# Reading an Antibody Interface on TsaA: Edits and Their Predicted Effects

The target is the bacterial tRNA-Thr(GGU) m(6)t(6)A37 methyltransferase TsaA, and the binder is an antibody Fv.

Target sequence (possibly one domain of the protein): MEHKSIILDPIGYIESEYKDRKSTPYQGYVNRDGVARIVMRPEYAEGISDLEAGMKITVIFNFHHSKGYKLITPSRMSDRPVGVFSTRSPDRPNSLGVTVVKIMDIVDNIIYISNADMMDGTPVVDIKPYMSECGGD

Starting design, heavy then light variable domain: VH: QVQLQQSGSEMARPGASVKLPCKASGDIDDSFKVHWVKQRHGHGPEWIGNINYILGLTNYAEKFKNKVTLTVDRSSRTVYMHLSRLTSEDSAVYYCTRYVYGIGMEYWGQGTSLTVSS VL: DILMTQTPLSLPVSLGDQASISCRSSQNLLMSNGNTNLEWYLQRPGQSPKLLIYKVSNRFSGVPDRFSGSGSGTDFTLKISRVEAEDLGIYYCFQKRRNDQTFGGGTKLEIK

Backbone model:
Amino acid sequence: MEHKSIILDPIGYIESEYKDRKSTPYQGYVNRDGVARIVMRPEYAEGISDLEAGMKITVIFNFHHSKGYKLITPSRMSDRPVGVFSTRSPDRPNSLGVTVVKIMDIVDNIIYISNADMMDGTPVVDIKPYMSECGGD
Amino acid sequence: QVQLQQSGSEMARPGASVKLPCKASGDIDDSFKVHWVKQRHGHGPEWIGNINYILGLTNYAEKFKNKVTLTVDRSSRTVYMHLSRLTSEDSAVYYCTRYVYGIGMEYWGQGTSLTVSS
Amino acid sequence: DILMTQTPLSLPVSLGDQASISCRSSQNLLMSNGNTNLEWYLQRPGQSPKLLIYKVSNRFSGVPDRFSGSGSGTDFTLKISRVEAEDLGIYYCFQKRRNDQTFGGGTKLEIK
């Protein structure tokens, strides 16, 4: 069976202080003072109607500044090269990222988030509720 | 644990404005919201609105959007409810509460009794 | 606005009786995520309201197991299996949506 390419349309965009890859924290957990927001495109805004402040969500986004990929890449955590799928490198096939953020508040089509590690202008392709094994809400 | 401290009573004249404090103590997270509830003597409570403590973002019930303004002063750890153009209908007890995601209005201040009389 | 109608307005009881309080919403409260943010509060004389039940049926910490909540959609019930003196006061249901939050009119639980 031949598999065709898929097309992902952004549902919204990140607004944050991080303008390039060098200013982005290594992991979002270390950025405690940054406030970012997800600006939903108006046609998708109704989809966030059941989200609330205090909730954690999983954000799936595109590394829109990434140029191509390497299947084997240097590791920041070891002195050996590793396969890209054992890393969070933006230079990966399809250039998708995944991060968990906490909702600070929601106003109209805007989700205010903490612990964000995404650059300004990052296209958001999906949002899911974060599920923990301890029955989180 | 968060505690909310309010003034006991306030007096005002018709047509004036008043500013009711709600001082928060304890640990405050980045999603902390303070809700306000009005209760006239002999009546049930009415939800007024809320304010995000960190962001200062507000939501108001339609009935109160032209009467009430909520603000936060993080330096004094105090949320303020501003009531304008007071009438006798504004005489009530006003509660501030903390809403806890997934639960509800868990922590309540003791309430401020506002009396509007000439 | 979602209107919340409570019945009865007054419920006279003897201590030890079972009590049942009804709350009806003008709109279905089931959210798309499967949750229903329906809460019950008790206000004793001279006190602020206190949370009893959240999400229809979950008892808040420290609330005795003689309190139970049930219901779905537009119809909700609070039951007290054996009324004690500390249970007397006014009970309010409350629904919460991000932009629309309303209390019921109250039910006074009082001694016959």

Prefixes H: and L: mark the binder's heavy and light chains; residues without a prefix belong to the target. Numbering simply runs along each chain.

## The site

All structures and outcomes here are computed, not measured: each edit's effect is inferred from how favorably a structure prediction model judges the interface.

The heavy chain covers most of the site. In CDR-H1, H:D29 and H:D30 form salt bridges with K102, H:D30 also meets M104 and S114, H:S31 sits on A53, and H:K33 pairs with D105. In CDR-H2, H:N52 hydrogen-bonds to the backbone of M104 and lies against D105, while H:I54, H:L55 and H:L57 cover M104, Y112, V107 and D105. In CDR-H3, H:Y101 rests on E52, G54 and M55. The light chain adds L:M31, L:S32 and L:N33 at D50, L:K96 in a salt bridge with E52, and L:R98 near S49 and I106, hydrogen-bonded to the backbone of I48 and L51.

Each design is compared with the parent, the best design so far.

## L:F60L

Q: L:F60, in CDR-L2, has no lasting contact with the target. You are tempted to drop L:F60L from the panel. Would that mean missing a design with better predicted binding?

A: No; it is predicted to bind about the same, and the parent stays. L:L60 does not touch the target either. A hydrogen bond from H:Y99 to E52 appears, without a visible change in outcome. An edit this far from the contacts plausibly has little to alter.

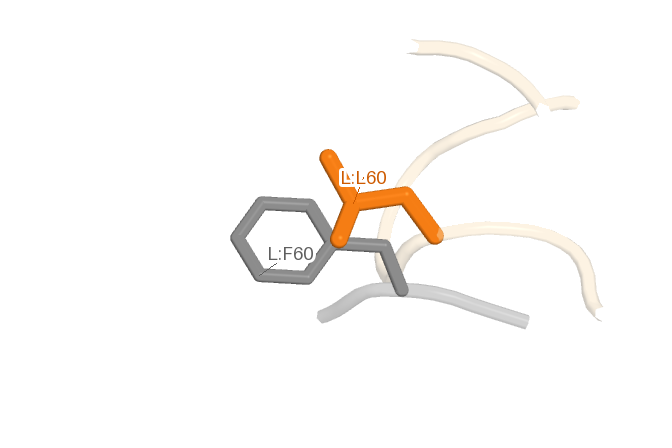
L:F60L, with the old side chain in gray and the new one in orange; target residues would be blue, but none is close enough to be drawn. In every panel, a dashed line is a polar contact in that particular model; a bond that most other predictions lack is treated as absent in the text.

## H:N52I

Q: H:N52, in CDR-H2, hydrogen-bonds to the backbone of M104 and lies against D105. How does H:N52I affect the predicted favorability of binding?

A: It goes down, by a large margin, so the parent stays. The model no longer places the binder reliably, so there are no new contacts to read. The likely reason is polarity: isoleucine's side chain cannot form the hydrogen bond that asparagine's makes.

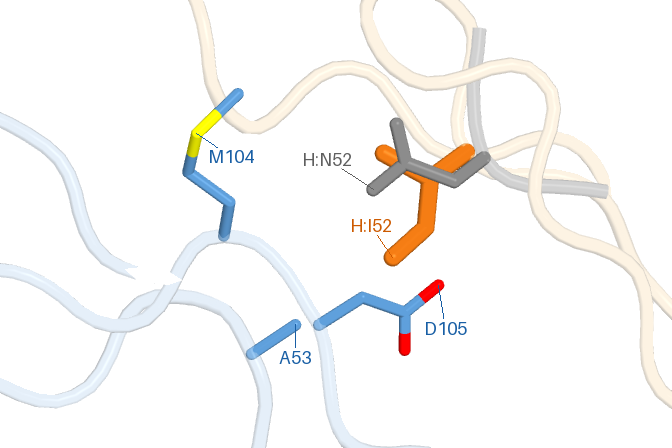
H:N52I, laid onto the parent's pose, with target residues A53, M104 and D105.

## L:L30V + L:F60L

Q: Neither L:L30, in CDR-L1, nor L:F60, in CDR-L2, holds a lasting target contact. Is this pair predicted to gain or lose affinity compared with the parent?

A: Neither; predicted affinity is conserved, and the parent stays. Both new residues also stay clear of the target. The salt bridge between L:K96 and E52 disappears from the model, yet the outcome barely moves. Both edits swap one hydrophobic residue for another away from the contacts, which probably explains the tolerance.

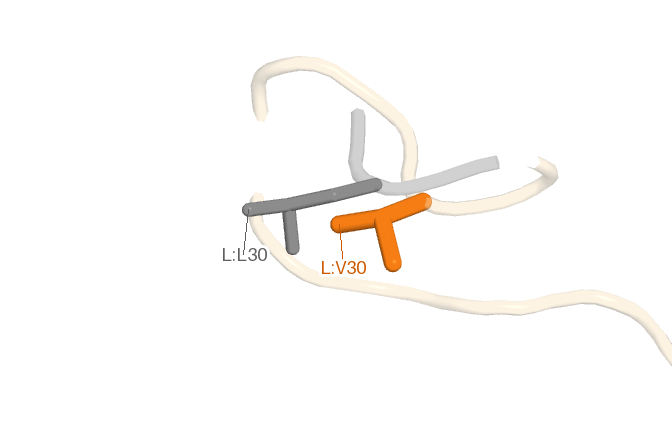
L:L30V, with no target residue close enough to be drawn.

## H:D29A + H:L55G + H:Y101K

Q: H:D29 forms a salt bridge with K102, H:L55 covers M104 and Y112, and H:Y101 rests on E52, G54 and M55. Does this triple edit retain, exceed or fall short of the parent's predicted binding?

A: It falls far short, and the parent stays. No trustworthy pose remains. The edits remove a negative charge facing K102 and a hydrophobic side chain over M104, a plausible joint cause, but the design cannot say which edit matters most.

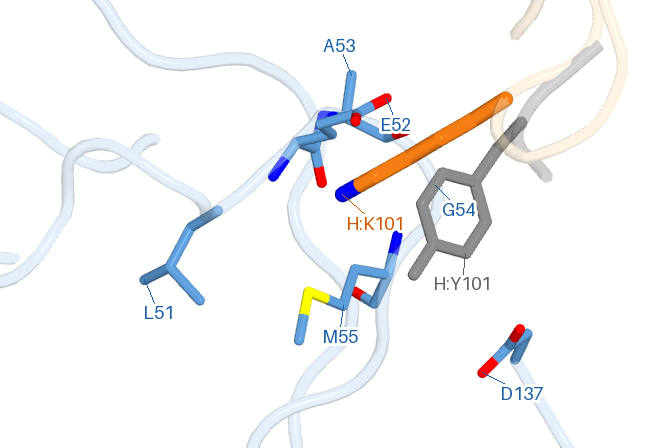
H:Y101K, laid onto the parent's pose, with target residues L51, E52, A53, G54, M55 and D137.

## H:L57D

Q: H:L57, in CDR-H2, lies against D105, V107 and Y112. Does H:L57D raise, lower or preserve predicted binding?

A: It lowers it greatly, and the parent stays. The model loses confidence in how the chains meet. Aspartate puts a negative charge beside D105 and gives up the hydrophobic surface facing V107 and Y112, so a charge clash is a reasonable inference.

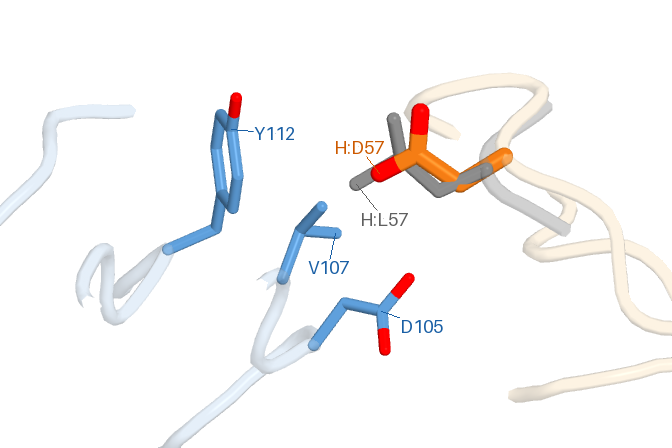
H:L57D, with target residues D105, V107 and Y112.

## H:D30Y + H:S31W + H:L57I

Q: H:D30 bridges to K102, touches M104 and hydrogen-bonds to S114; H:S31 sits on A53; H:L57 meets D105, V107 and Y112. You are tempted to drop this triple. Would you miss a design with better predicted binding?

A: No, drop it; predicted binding declines sharply, and the parent stays. The new residues have no dependable placement. Losing the charge that pairs with K102 may contribute, as may the bulk of tryptophan in place of serine, but the three edits are not separated.

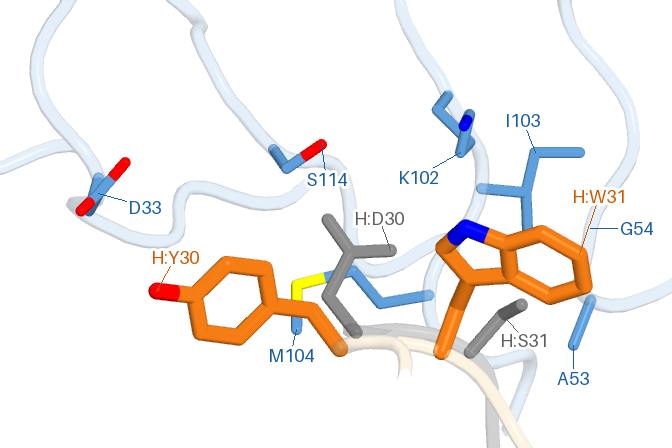
H:D30Y and H:S31W, with target residues D33, A53, G54, K102, I103, M104 and S114.

## H:D30Y + H:Y101P + L:S32I

Q: H:D30 contacts K102, M104 and S114, H:Y101 rests on E52, G54 and M55, and L:S32, in CDR-L1, hydrogen-bonds to D50 through both side chain and backbone. How is the predicted favorability of binding affected?

A: It goes down steeply, and the parent stays. Again the binder is not positioned with any certainty. The edits strip out an acid facing K102 and a hydroxyl facing D50, so lost polar pairing is a fair inference, with the blame shared among all three.

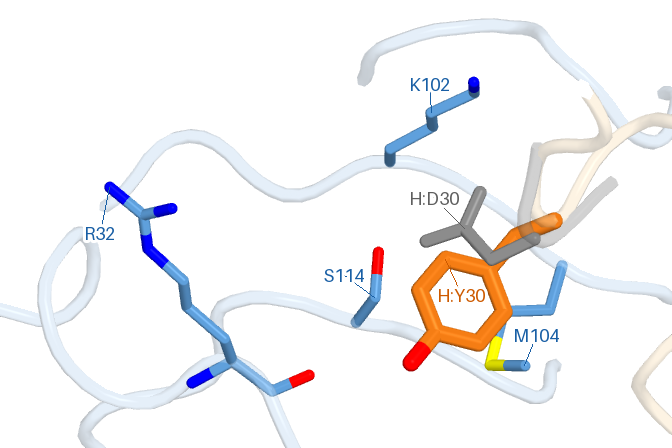
H:D30Y, laid onto the parent's pose, with target residues R32, K102, M104 and S114.

## H:N52E

Q: H:N52 hydrogen-bonds to the backbone of M104 and lies against D105. Is H:N52E predicted to gain or lose affinity relative to the parent?

A: It loses affinity, by a wide margin, and the parent stays. The predicted arrangement is too uncertain to list contacts. Glutamate is polar, but it brings a negative charge next to D105, and repulsion is the likely problem.

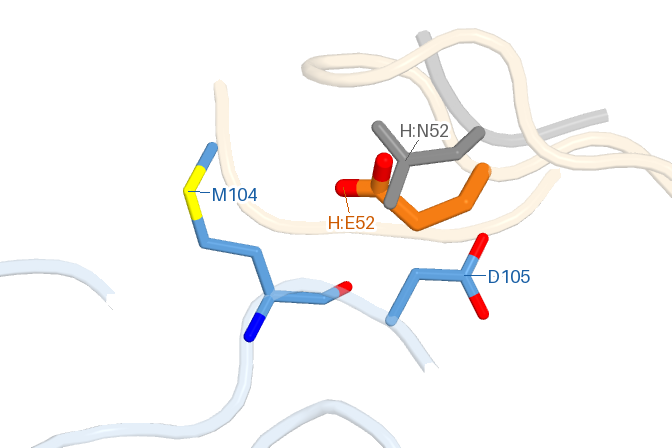
H:N52E, laid onto the parent's pose, with target residues M104 and D105.

## H:D30T + H:F32A + H:Y101F

Q: H:D30 contacts K102, M104 and S114; H:F32, in CDR-H1, has no lasting target contact; H:Y101 rests on E52, G54 and M55. Does this design retain, exceed or fall short of the parent's predicted binding?

A: It falls far short, and the parent stays. No reliable set of contacts survives. Threonine is uncharged and cannot replace the salt bridge to K102, which may be part of the cause; the other two edits cannot be cleared or blamed.

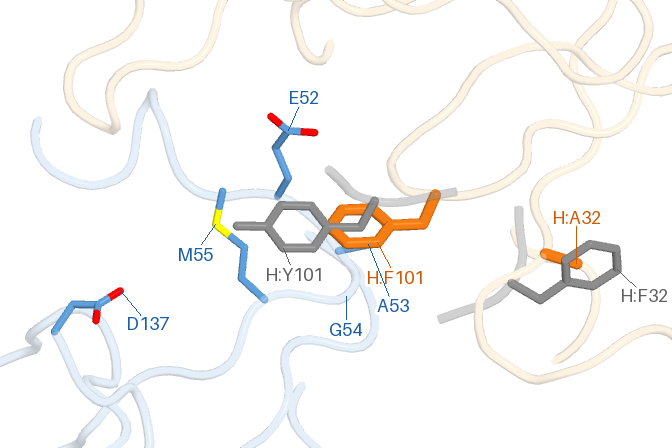
H:F32A and H:Y101F, with target residues E52, A53, G54, M55 and D137.

## L:D100N + L:Q101F

Q: L:D100 and L:Q101, both in CDR-L3, have no lasting target contact. Does the pair raise, lower or preserve predicted binding?

A: It raises it, and this design becomes the new parent. The new residues do not touch the target either, so the contacts do not explain the gain, and the two edits are not told apart.

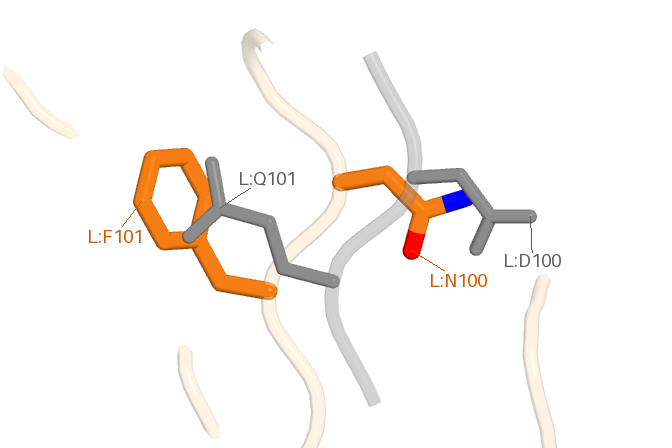
L:D100N and L:Q101F, with no target residue close enough to be drawn.

## H:D30G + H:S31D + H:N52K

Q: In the new parent, H:D30 meets M104 and S114, with a hydrogen bond to S114; H:S31 sits on A53; H:N52 hydrogen-bonds to the backbone of M104. If you drop this triple, do you miss a design with better predicted binding?

A: No, drop it; predicted binding falls drastically, and the parent stays. The model cannot settle the binder on the site. Glycine has no side chain with which to reach M104 or S114, a likely contributor, though the other edits may matter as much.

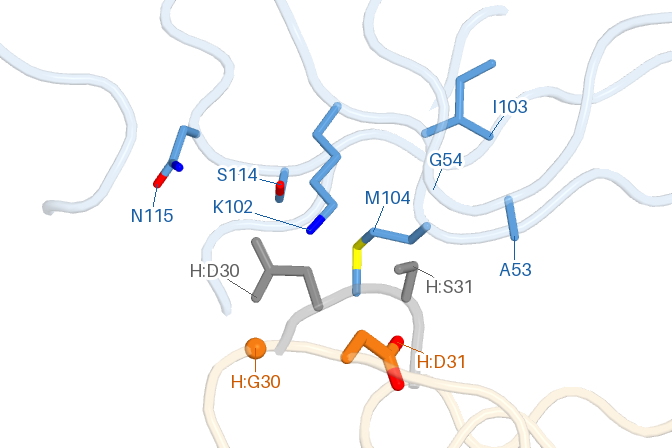
H:D30G and H:S31D, laid onto the parent's pose, with target residues A53, G54, K102, I103, M104, S114 and N115.

## H:L57F

Q: H:L57 lies against D105, V107 and Y112. How does H:L57F affect the predicted favorability of binding?

A: It goes up, and this design becomes the new parent. H:F57 keeps all three contacts and adds R32. Elsewhere, H:N52 gains a hydrogen bond to D105 and the backbone of H:L55 gains one to R32, while L:R98 loses its contacts with I48, S49 and L51. The larger aromatic ring, which covers more of the target, is the probable source of the gain.

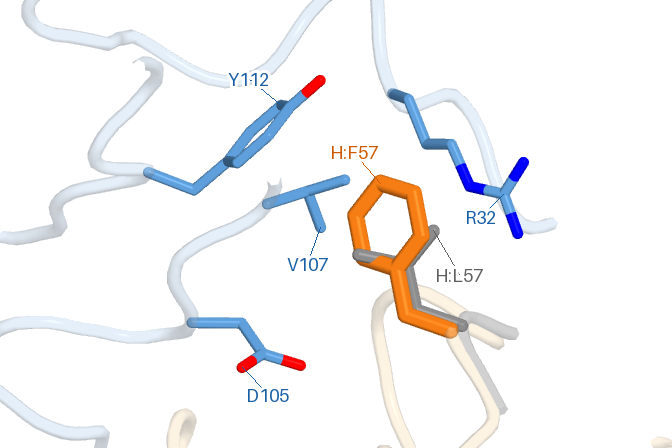
H:L57F, with the old binder laid onto the new pose and target residues R32, D105, V107 and Y112.

## H:Y101L + H:G102E + H:M105F

Q: All three positions lie in CDR-H3. H:Y101 rests on E52, G54 and M55, while H:G102 and H:M105 have no lasting target contact. Is the triple predicted to gain or lose affinity compared with the parent?

A: It gains affinity, and this design becomes the new parent. H:L101 holds the same three target residues, and H:E102 and H:F105 remain out of contact. Leucine evidently can serve against M55, but the unchanged contacts do not explain the improvement or show which edit supplies it.

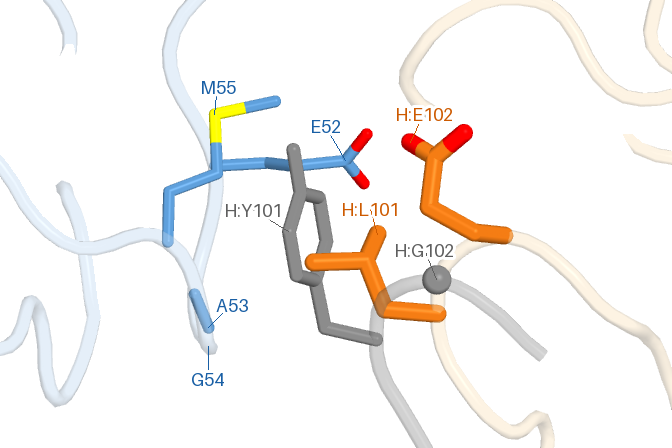
H:Y101L and H:G102E, with target residues E52, A53, G54 and M55.

## H:D30E + H:S31Y + H:G56Q

Q: H:D30 bridges to K102, touches M104 and hydrogen-bonds to S114; H:S31 now sits on both A53 and M104; H:G56, in CDR-H2, only grazes R32. Does this design retain, exceed or fall short of the parent's predicted binding?

A: It falls far short, and the parent stays. H:E30 keeps K102 and M104 but not S114, H:Y31 adds G54 to its contacts, and H:Q56 has none. H:D29 loses its salt bridge with K102. Glutamate has the same charge as aspartate but a longer side chain, so a poorer fit is possible; the joint edits leave that open.

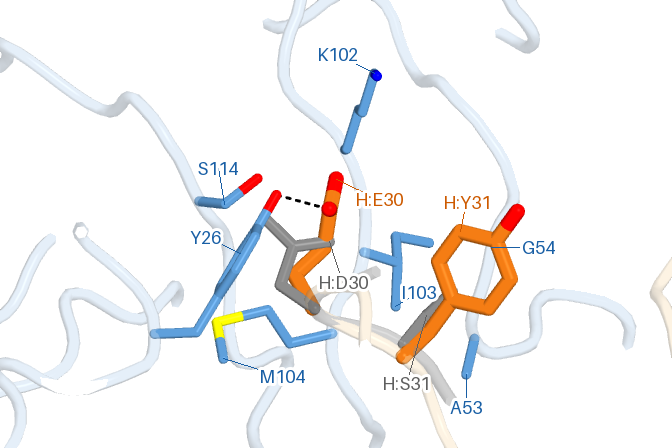
H:D30E and H:S31Y, with target residues Y26, A53, G54, K102, I103, M104 and S114.

## H:S31N + H:L101W

Q: H:S31 sits on A53 and M104, and H:L101 rests on E52, G54 and M55. Does the pair raise, lower or preserve predicted binding?

A: It lowers it greatly, and the parent stays. H:N31 loses its contacts, while H:W101 keeps all three of its own. H:F32 now reaches M104, but H:D29 loses K102, and H:D30 loses M104 and S114. The bulk of tryptophan may disturb the neighboring loops, though H:S31N could be equally responsible.

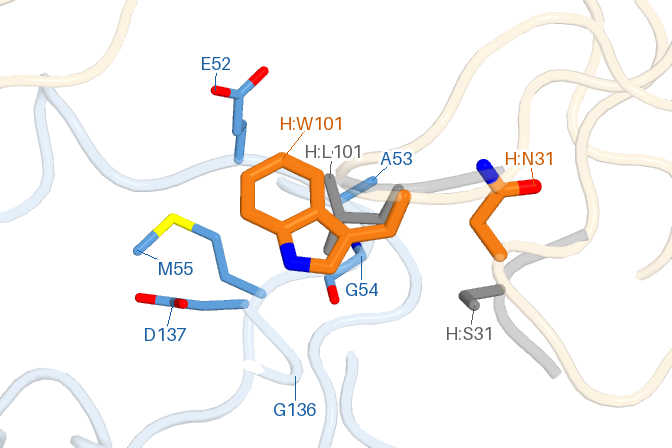
H:S31N and H:L101W, with the old binder laid onto the new pose and target residues E52, A53, G54, M55, G136 and D137.

## The best design

The best design is the last parent, carrying L:D100N, L:Q101F, H:L57F, H:Y101L, H:G102E and H:M105F. Its predicted binding is far better than the starting design's, and its modelled interface is confident.

Final design, heavy then light variable domain: VH: QVQLQQSGSEMARPGASVKLPCKASGDIDDSFKVHWVKQRHGHGPEWIGNINYILGFTNYAEKFKNKVTLTVDRSSRTVYMHLSRLTSEDSAVYYCTRYVLEIGFEYWGQGTSLTVSS VL: DILMTQTPLSLPVSLGDQASISCRSSQNLLMSNGNTNLEWYLQRPGQSPKLLIYKVSNRFSGVPDRFSGSGSGTDFTLKISRVEAEDLGIYYCFQKRRNNFTFGGGTKLEIK

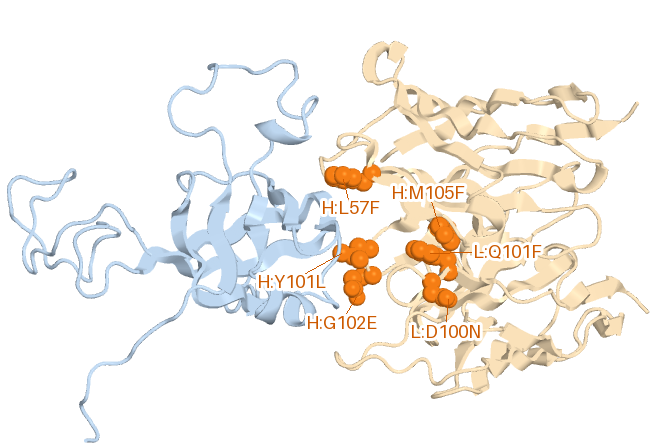
The whole final complex, with the target in pale blue, the binder in pale orange, and the side chains that differ from the start as orange spheres.

## What this target wants from a binder

The predictions favor a heavy chain that matches charge at K102 and covers the hydrophobic surface around M104, V107 and Y112. Aspartates at H:29 and H:30 suit K102. Every design that replaces either one fares far worse, even with glutamate at H:30, but always alongside other edits.

The clearest lessons come from single edits. Position H:52 favors asparagine: both isoleucine and glutamate are predicted to be much worse. Position H:57 favors a large hydrophobic side chain, with phenylalanine better than leucine and aspartate strongly disfavored beside D105. Isoleucine there was tried only in company, so its own effect is unknown.

Small H:S31 fits against A53 and M104, and all designs that change it do badly, though never on its own. At H:101, leucine belongs to a favored set, while lysine, proline, phenylalanine and tryptophan appear only in disfavored ones; none is isolated. H:I54 and H:L55 supply hydrophobic cover for M104, and H:K33 pairs with D105.

On the light chain, L:S32 at D50, L:K96 at E52 and L:R98 at S49 offer polar or positively charged partners that are sensible to keep, although the evidence for each is thin. L:F60 tolerates leucine. The favored pair at L:100 and L:101 is a reminder that residues beyond the contacts can still shift a prediction. Above all, avoid adding negative charge near D105 or removing it near K102.